Fitting a nanobody to a charged surface on a Clostridium protein

How does a binder grip a surface where acidic and basic side chains lie among nonpolar ones? Covering a nonpolar patch is usually favorable, but a charged group that loses its surrounding water needs a new partner. This site poses both problems across a stretch of helices and loops. It belongs to a putative early transcription factor 70 kDa subunit (VETF small subunit) from Clostridium, and the binder is a nanobody. Every structure and outcome described here is computed, and none comes from a measurement.

The target sequence, which may be one domain of the protein: MGKFNSVKRKIYFKIYKRRENTNITKIIKNSMYVKQNINNESVIGYIKFINEIDIPSRNLCKNIIIETYKEIKKNINVKDSIKSDLRILLECKGVSFIY

The starting nanobody: ELQLVESGGGLVQAGGSLTVSCAASGFNLEYFRVGWSRQAPGKERELVAGIKGKGRTYYADTVKGRFTISRDNAKNTLYLQMNSLKPEDTAMYYCAVIQRIYGQRKDEYYWGQGTQVTVSG

Predicted structure:
Amino acid sequence: MGKFNSVKRKIYFKIYKRRENTNITKIIKNSMYVKQNINNESVIGYIKFINEIDIPSRNLCKNIIIETYKEIKKNINVKDSIKSDLRILLECKGVSFIY
Amino acid sequence: ELQLVESGGGLVQAGGSLTVSCAASGFNLEYFRVGWSRQAPGKERELVAGIKGKGRTYYADTVKGRFTISRDNAKNTLYLQMNSLKPEDTAMYYCAVIQRIYGQRKDEYYWGQGTQVTVSG
């Protein structure tokens, strides 16, 4: 029982690690994409993307997302309500804005 | 300002049905993981139903098949239809903005004041 359970835990850990790496890649790609063309539609797409994923707790992922939000916030072509929705969503997801 | 206002709770007989509602303001419910949690006296709060980003639903095993969560994006309102109610469903029910981190852990970010559901019999 113990040896069999250990094998199951190792398999679960490998699947979990693979998903985390995929989410890191998706965060990089989606953050780059939205920054290339910041407007209401692309930011709503980014919000929907963030809503769908579990954000890894690693500082790299959080920092990429925070940097992206700061560029979106500065852009005058994005409605304030959309900027607010993104900020609230990021806080819900554990992305802290410590400044 | 963010607000979540629950309503529709009350006293109901075992085997009965009840629908609770949650009106949200200050943000668009569509863009968030949302759900219903409940807290019975002396117990920890538990998530009983949720809607994920693509509209996928979650139900705790204790309510699966009896409870139905739904959302009306035009009204920015979340619903929980509760059927075949049991005394053990008695609790304060909270509408919540939720997140899930790695597996079964569920973290509630924001919730309303709740609506009491009491099931007698």

Residues are numbered sequentially along each chain, without an antibody numbering scheme. Each step is compared with the parent sequence, meaning the best design up to that point.

What happens when the binder takes N28T/I101P? Its Asn28, in CDR1, hydrogen-bonds through the backbone to target Asp85, while its Ile101, in CDR3, has no lasting contact. The modelled interaction gets stronger, and both edits are carried forward. Thr28 keeps the backbone bond and also bonds to Asp85 through its side chain. Pro101 only grazes the target, but neighboring binder Tyr102 leaves target Tyr16, settles against target Arg58 and Lys62, and pairs its backbone with that of target Lys93. Binder Arg33 loses a hydrogen bond to the backbone of target Asn51 but escapes the like charge of Lys93. Proline may help shape the loop, though neither edit can be credited alone.

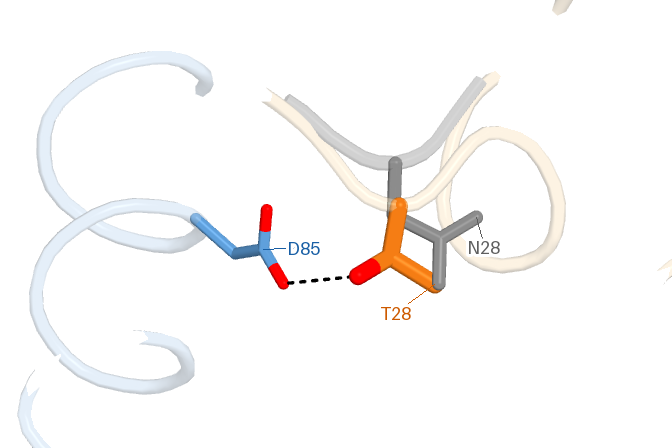
N28T beside target Asp85, with the old side chain in gray, the new one in orange and the target residue in blue. Here and below, any dashes link polar atoms that lie close in one sampled model; the text follows the consensus of the predictions, so the two can differ.

How does G26F fare? Binder Gly26, in CDR1, just brushes target Ile88. The variant is predicted to bind more tightly and becomes the parent sequence. Phe26 itself makes only glancing contact with target Ser84 and Ile88. The gains appear in CDR3, where binder Arg100 and Gly103 form backbone hydrogen bonds to target Lys93 and Ile55, respectively, and binder Tyr102 rests on target Pro56. The effect may be indirect, since the ring's own contacts do not explain it.

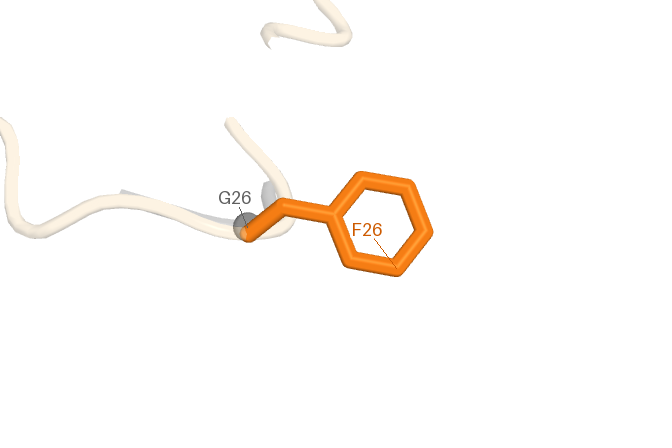
G26F, with no target residue near enough to be drawn.

What does Y31Q do? Binder Tyr31 lies against Ile44, Lys48 and Asp85 in the target's helices, and its backbone bonds to target Asn51. The edit is predicted to be very harmful and is dropped. The variant cannot be placed reliably on the target, so its contacts are unknown. Glutamine, flexible and polar, probably cannot replace the broad face that a ring offers to isoleucine and the hydrocarbon stem of lysine.

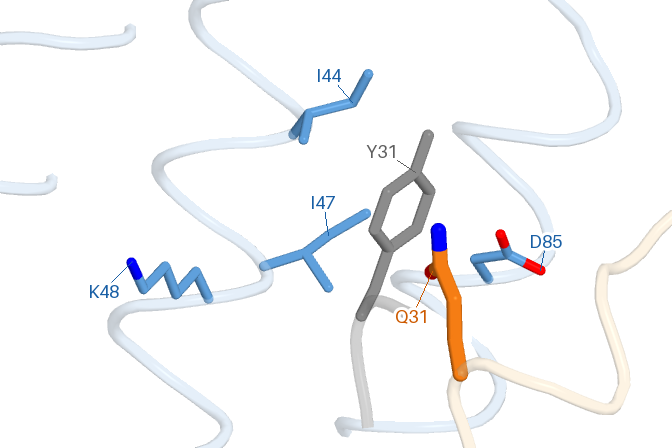
Y31Q with target Ile44, Ile47, Lys48 and Asp85.

What follows from F32K/P101D? Binder Phe32 sits against target Asp85, Ile88 and Leu89, and binder Pro101 now leans on target Lys93. The modelled interaction gets much weaker, and the parent sequence stands. No dependable binding arrangement emerges. Although each new charge could in principle meet an opposite one, lysine may be costly to bury beside nonpolar residues, and aspartate may unsettle CDR3. This step cannot separate the two effects.

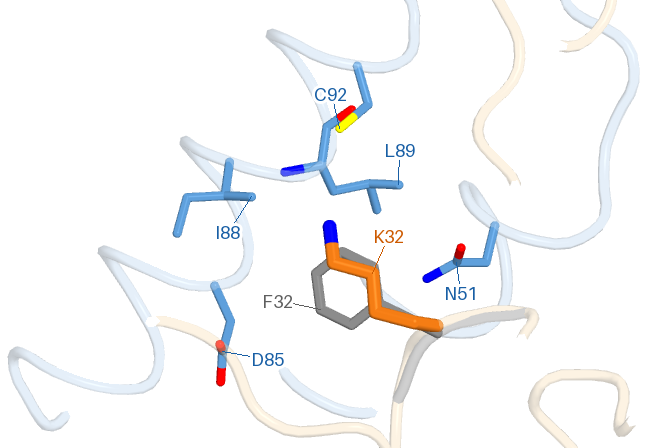
F32K, overlaid on the earlier design's pose, with target Asn51, Asp85, Ile88, Leu89 and Cys92.

How does the binder respond to Q99Y/P101G? Its Gln99 hydrogen-bonds to target Asn51 and Lys93 and lies against target Cys92 and Lys93, the latter also touched by binder Pro101. The pair is predicted to be harmless, but offers no gain and is not kept. Tyr99 retains the packing without the hydrogen bonds, and Gly101 scarcely reaches Lys93. Binder Tyr102 and Tyr110 lose touch with target Pro56 and Cys92, respectively. Neither replaced residue seems indispensable, though one edit could be offsetting the other.

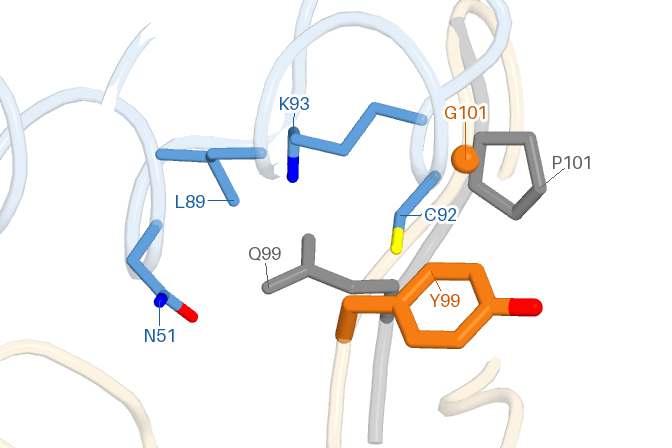
Q99Y/P101G with target Asn51, Leu89, Cys92 and Lys93.

What is the effect of K52H in CDR2? Binder Lys52 makes only faint contact with target Glu52. The modelled interaction stays about the same, and the parent sequence keeps its lysine. Histidine touches the glutamate just as lightly. The lysine forms no salt bridge here, which may be why its charge is not missed.

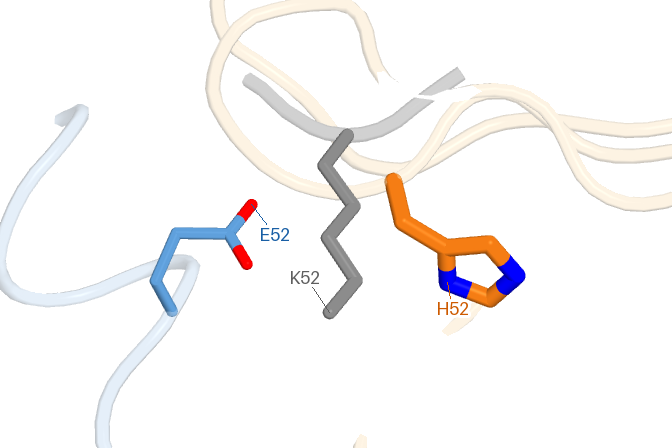
The binder edit K52H next to target Glu52.

What about F32P? The ring of binder Phe32 covers target Asp85, Ile88 and Leu89. This variant is predicted to bind far more weakly and is set aside. It has no trustworthy bound structure to inspect. Proline removes the aromatic surface and also restricts the backbone, so lost packing, a distorted CDR1 or both could be responsible.

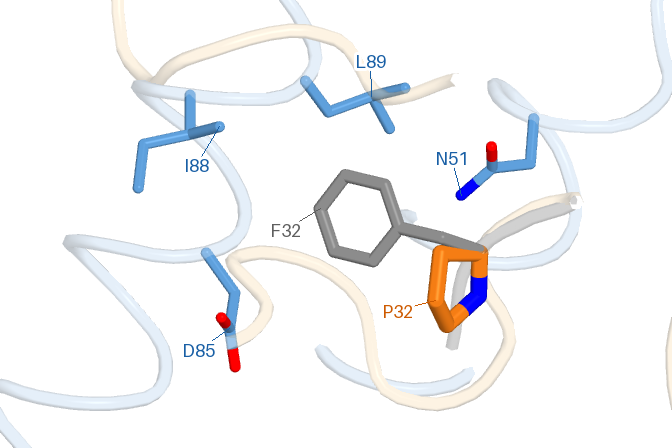
F32P, overlaid on the earlier design's pose, with target Asn51, Asp85, Ile88 and Leu89.

What does G53T change? Binder Gly53, in CDR2, reaches target Glu52 through a backbone hydrogen bond alone. The edit is predicted to be helpful and joins the parent sequence. Thr53 preserves that bond, adds a side-chain hydrogen bond to Glu52, and nestles against target Lys48, Asn51 and Glu52. Threonine plausibly suits this helix surface because it supplies a little bulk and a hydroxyl for the carboxylate, both close to the backbone.

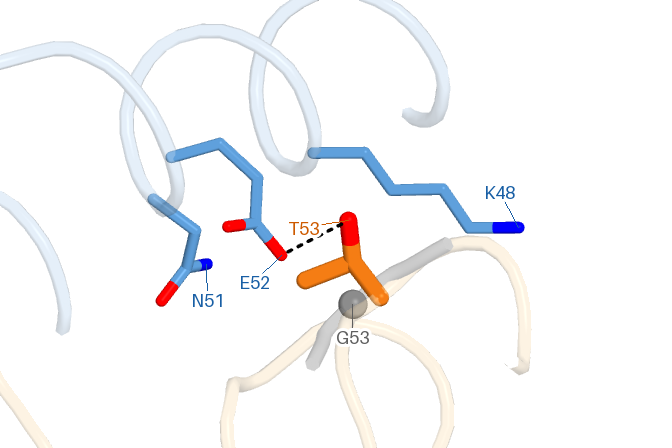
G53T with target Lys48, Asn51 and Glu52.

How does Y110F compare with the parent sequence? Binder Tyr110, in CDR3, rests on target Cys92. Predicted binding is essentially unchanged, so tyrosine stays. Phe110 makes the same contact, suggesting that the ring provides it and the hydroxyl adds little.

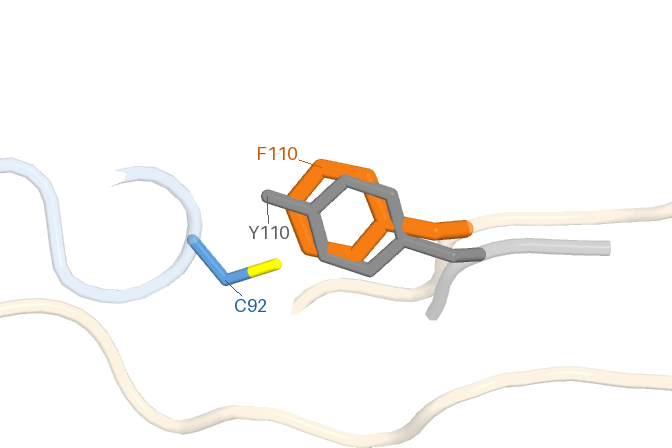
Y110F beside target Cys92.

What happens with R33H/R100E? Binder Arg33 lies along target Glu52 and forms a salt bridge with it. Binder Arg100 has a salt bridge to target Asp54 and a backbone bond to target Lys93. The modelled interaction gets far weaker, and neither edit is kept. His33 has no stable contact, while Glu100 pairs with the charge of Lys93 and bonds backbone to backbone with target Cys92. Some packing is gained elsewhere, but binder Glu30 loses its salt bridge to target Lys48, and binder Thr53 loses part of its hold. The new ion pair apparently cannot repay the losses, though each edit's share is unclear.

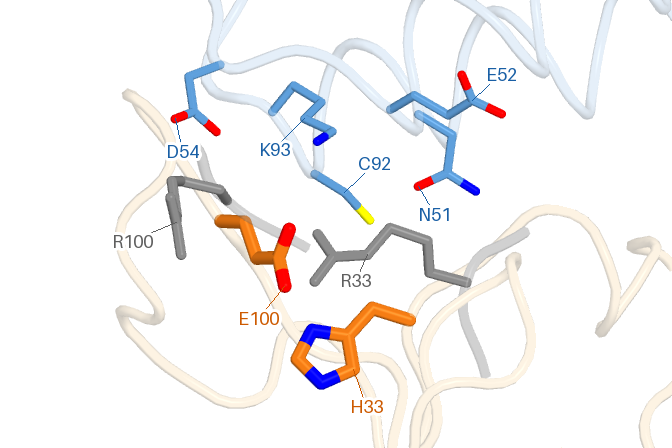
R33H/R100E with target Asn51, Glu52, Asp54, Cys92 and Lys93.

What comes of T53K? Binder Thr53 fits against target Lys48, Asn51 and Glu52, bonding to the glutamate through both backbone and hydroxyl. The variant is predicted to bind much more weakly, so threonine remains. Lys53 touches only Glu52 and forms no salt bridge. The bridge from binder Glu30 to target Lys48 also disappears, as does some packing by binder Tyr31 and Arg33. Lysine is probably too long for this spot, whatever the appeal of a nearby opposite charge.

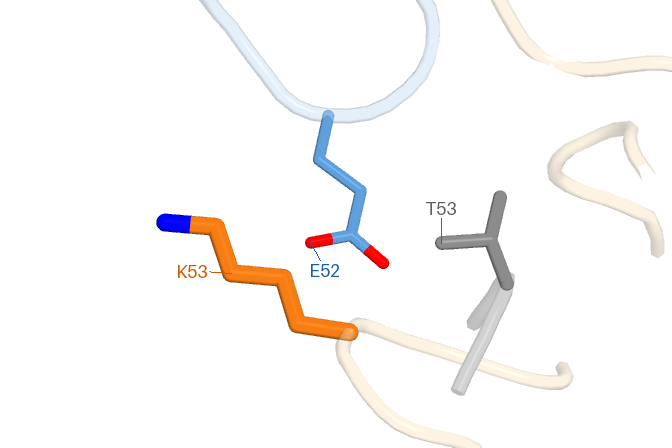
T53K beside target Glu52, with the old binder overlaid on the new pose.

How does F32R turn out? Binder Phe32 now contacts target Asp85 and Leu89. The edit is predicted to be severely harmful and is discarded. No reliable complex is obtained, even though arginine could in principle pair with the aspartate. Taken with the lysine and proline variants, this suggests that the position needs a large nonpolar side chain.

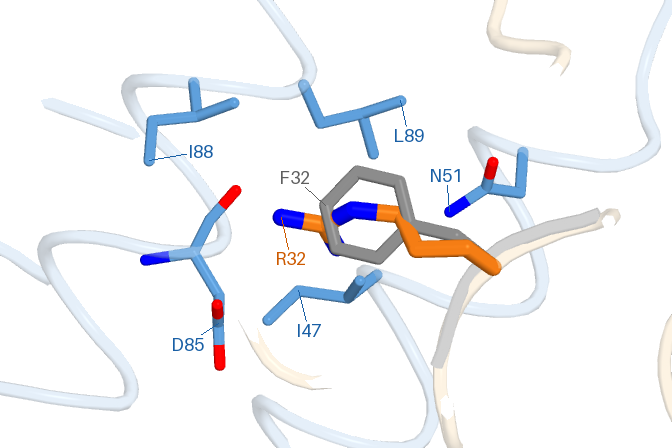
F32R, overlaid on the earlier design's pose, with target Ile47, Asn51, Asp85, Ile88 and Leu89.

What does T53L do? Binder Thr53 combines packing against target Lys48, Asn51 and Glu52 with hydrogen bonds to Glu52. The modelled interaction gets weaker, though less drastically than with lysine, and the parent sequence is retained. Leu53 still touches Asn51 and Glu52 but loses Lys48 and the hydrogen bonds, and binder Arg33 no longer lies against Glu52. Threonine's advantage over glycine, lysine and leucine thus seems to come from a hydroxyl on a compact side chain.

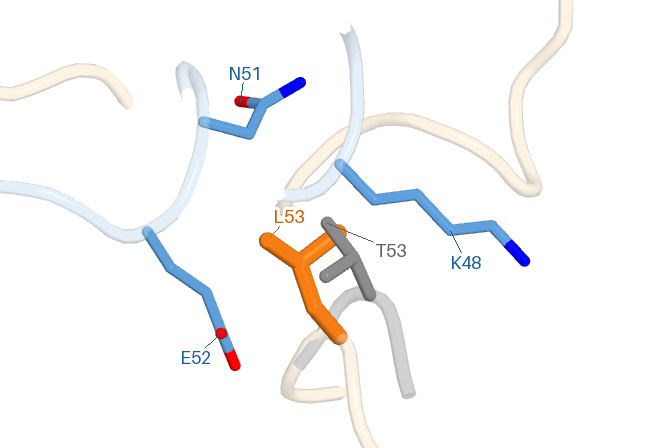
T53L with target Lys48, Asn51 and Glu52.

What is the result of R105K? Binder Arg105, in CDR3, leans on target Tyr16. The edit is predicted to be harmless but brings no advantage, and it is not adopted. Lys105 keeps the positive charge while only skimming the tyrosine, so close packing there appears to contribute little.

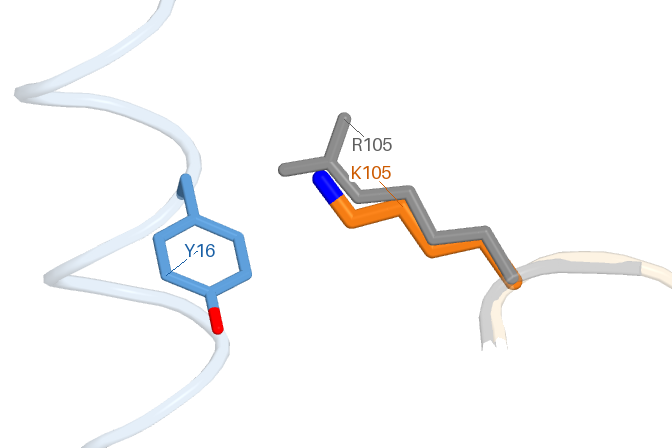
R105K beside target Tyr16.

How does Y31F affect the interface? Binder Tyr31 spans target Ile44, Lys48 and Asp85, with its backbone bonded to target Asn51. The variant is predicted to bind about as tightly as the parent sequence, which stays in place. Phe31 reproduces all of these contacts. Set beside the large loss with glutamine, this points to the aromatic ring as the important feature and the hydroxyl as optional.

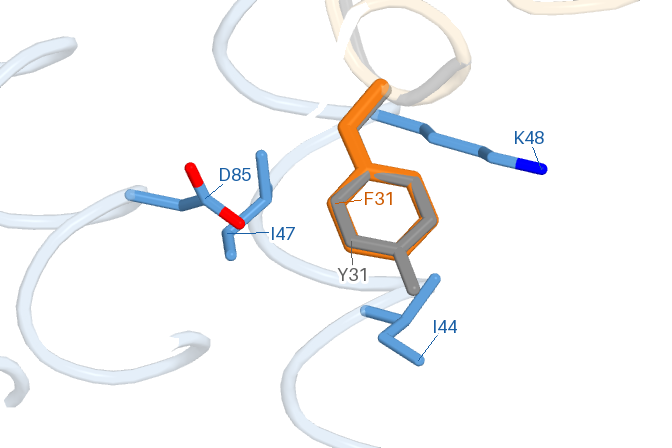
Y31F with target Ile44, Ile47, Lys48 and Asp85.

What follows from R100Y? Binder Arg100 pairs its charge with target Asp54 and its backbone with target Lys93. The edit is predicted to be very harmful and is rejected. Tyr100 hardly reaches Asp54 and makes neither interaction. Binder Gln99 trades its hydrogen bonds to target Asn51 and Lys93 for bonding to the backbone of target Cys92, and new packing by binder Tyr31 and Tyr109 does not compensate. Arginine likely both anchors CDR3 to this target loop and keeps nearby polar contacts aligned.

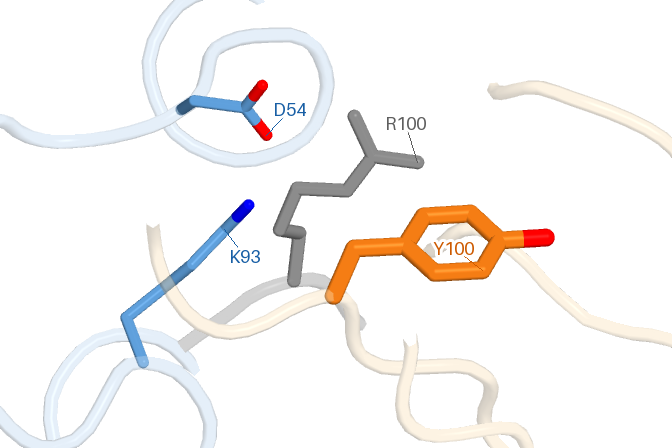
R100Y with target Asp54 and Lys93.

What happens with R33Y? Binder Arg33 engages target Glu52 through packing and a salt bridge. The modelled interaction gets much weaker, and arginine stays. Tyr33 merely brushes target Asn51, while binder Phe32 and Thr53 lose their packing against target Asp85 and Glu52, respectively. As histidine also fails to engage the glutamate, this position probably needs both reach and positive charge.

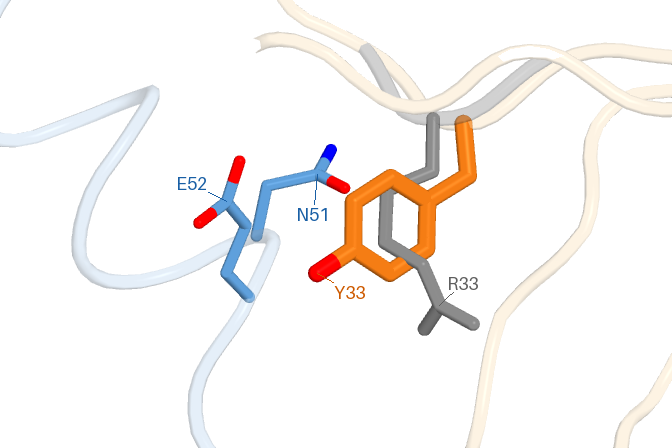
R33Y with target Asn51 and Glu52.

How does R105V fare? Binder Arg105 lies against the ring of target Tyr16. The modelled interaction holds roughly steady, and the parent sequence is unchanged. Val105 has no persistent contact with the target. Since lysine and valine both serve, neither the charge nor the contact seems important here.

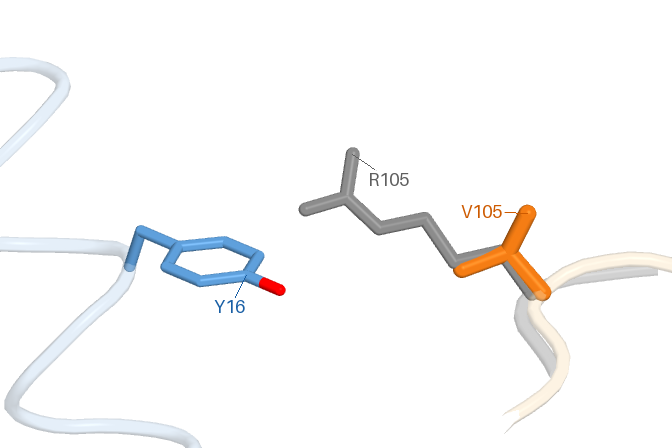
R105V with target Tyr16.

The best design overall carries G26F/N28T/G53T/I101P. It is predicted to bind far more tightly than the starting nanobody, and its interface is modelled with confidence.

Its sequence: ELQLVESGGGLVQAGGSLTVSCAASFFTLEYFRVGWSRQAPGKERELVAGIKTKGRTYYADTVKGRFTISRDNAKNTLYLQMNSLKPEDTAMYYCAVIQRPYGQRKDEYYWGQGTQVTVSG

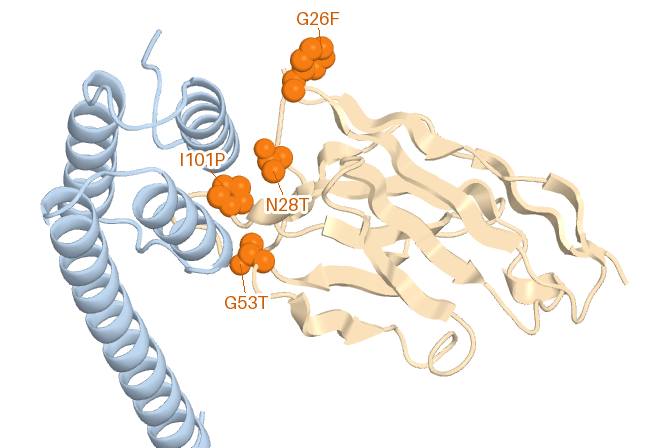
The whole final complex, with the target in pale blue, the binder in pale orange and the side chains that differ from the start as orange spheres.

What, then, does this target want from a binder? Against its helices, the predictions favor aromatic rings in CDR1: tyrosine or phenylalanine at binder position 31, over target Ile44, Lys48 and Asp85, and phenylalanine at 32, by target Asp85 and Leu89. They favor arginine at binder positions 33 and 100, paired with target Glu52 and Asp54, and a compact hydrogen-bonding threonine at 53. Binder Phe26 is favored too, perhaps indirectly, as are Thr28 and Pro101 taken together. Binder Glu30, Tyr102 and Gly103 also contact the target, but their side-chain needs are untested.

The predictions leave some freedom at binder positions 52 and 105, at 99 and 101 when changed together to tyrosine and glycine, and in the hydroxyl of Tyr110. They argue against glutamine at 31, a positive charge or proline at 32, longer side chains at 53, and giving up either of the arginines that meet the target's acidic residues.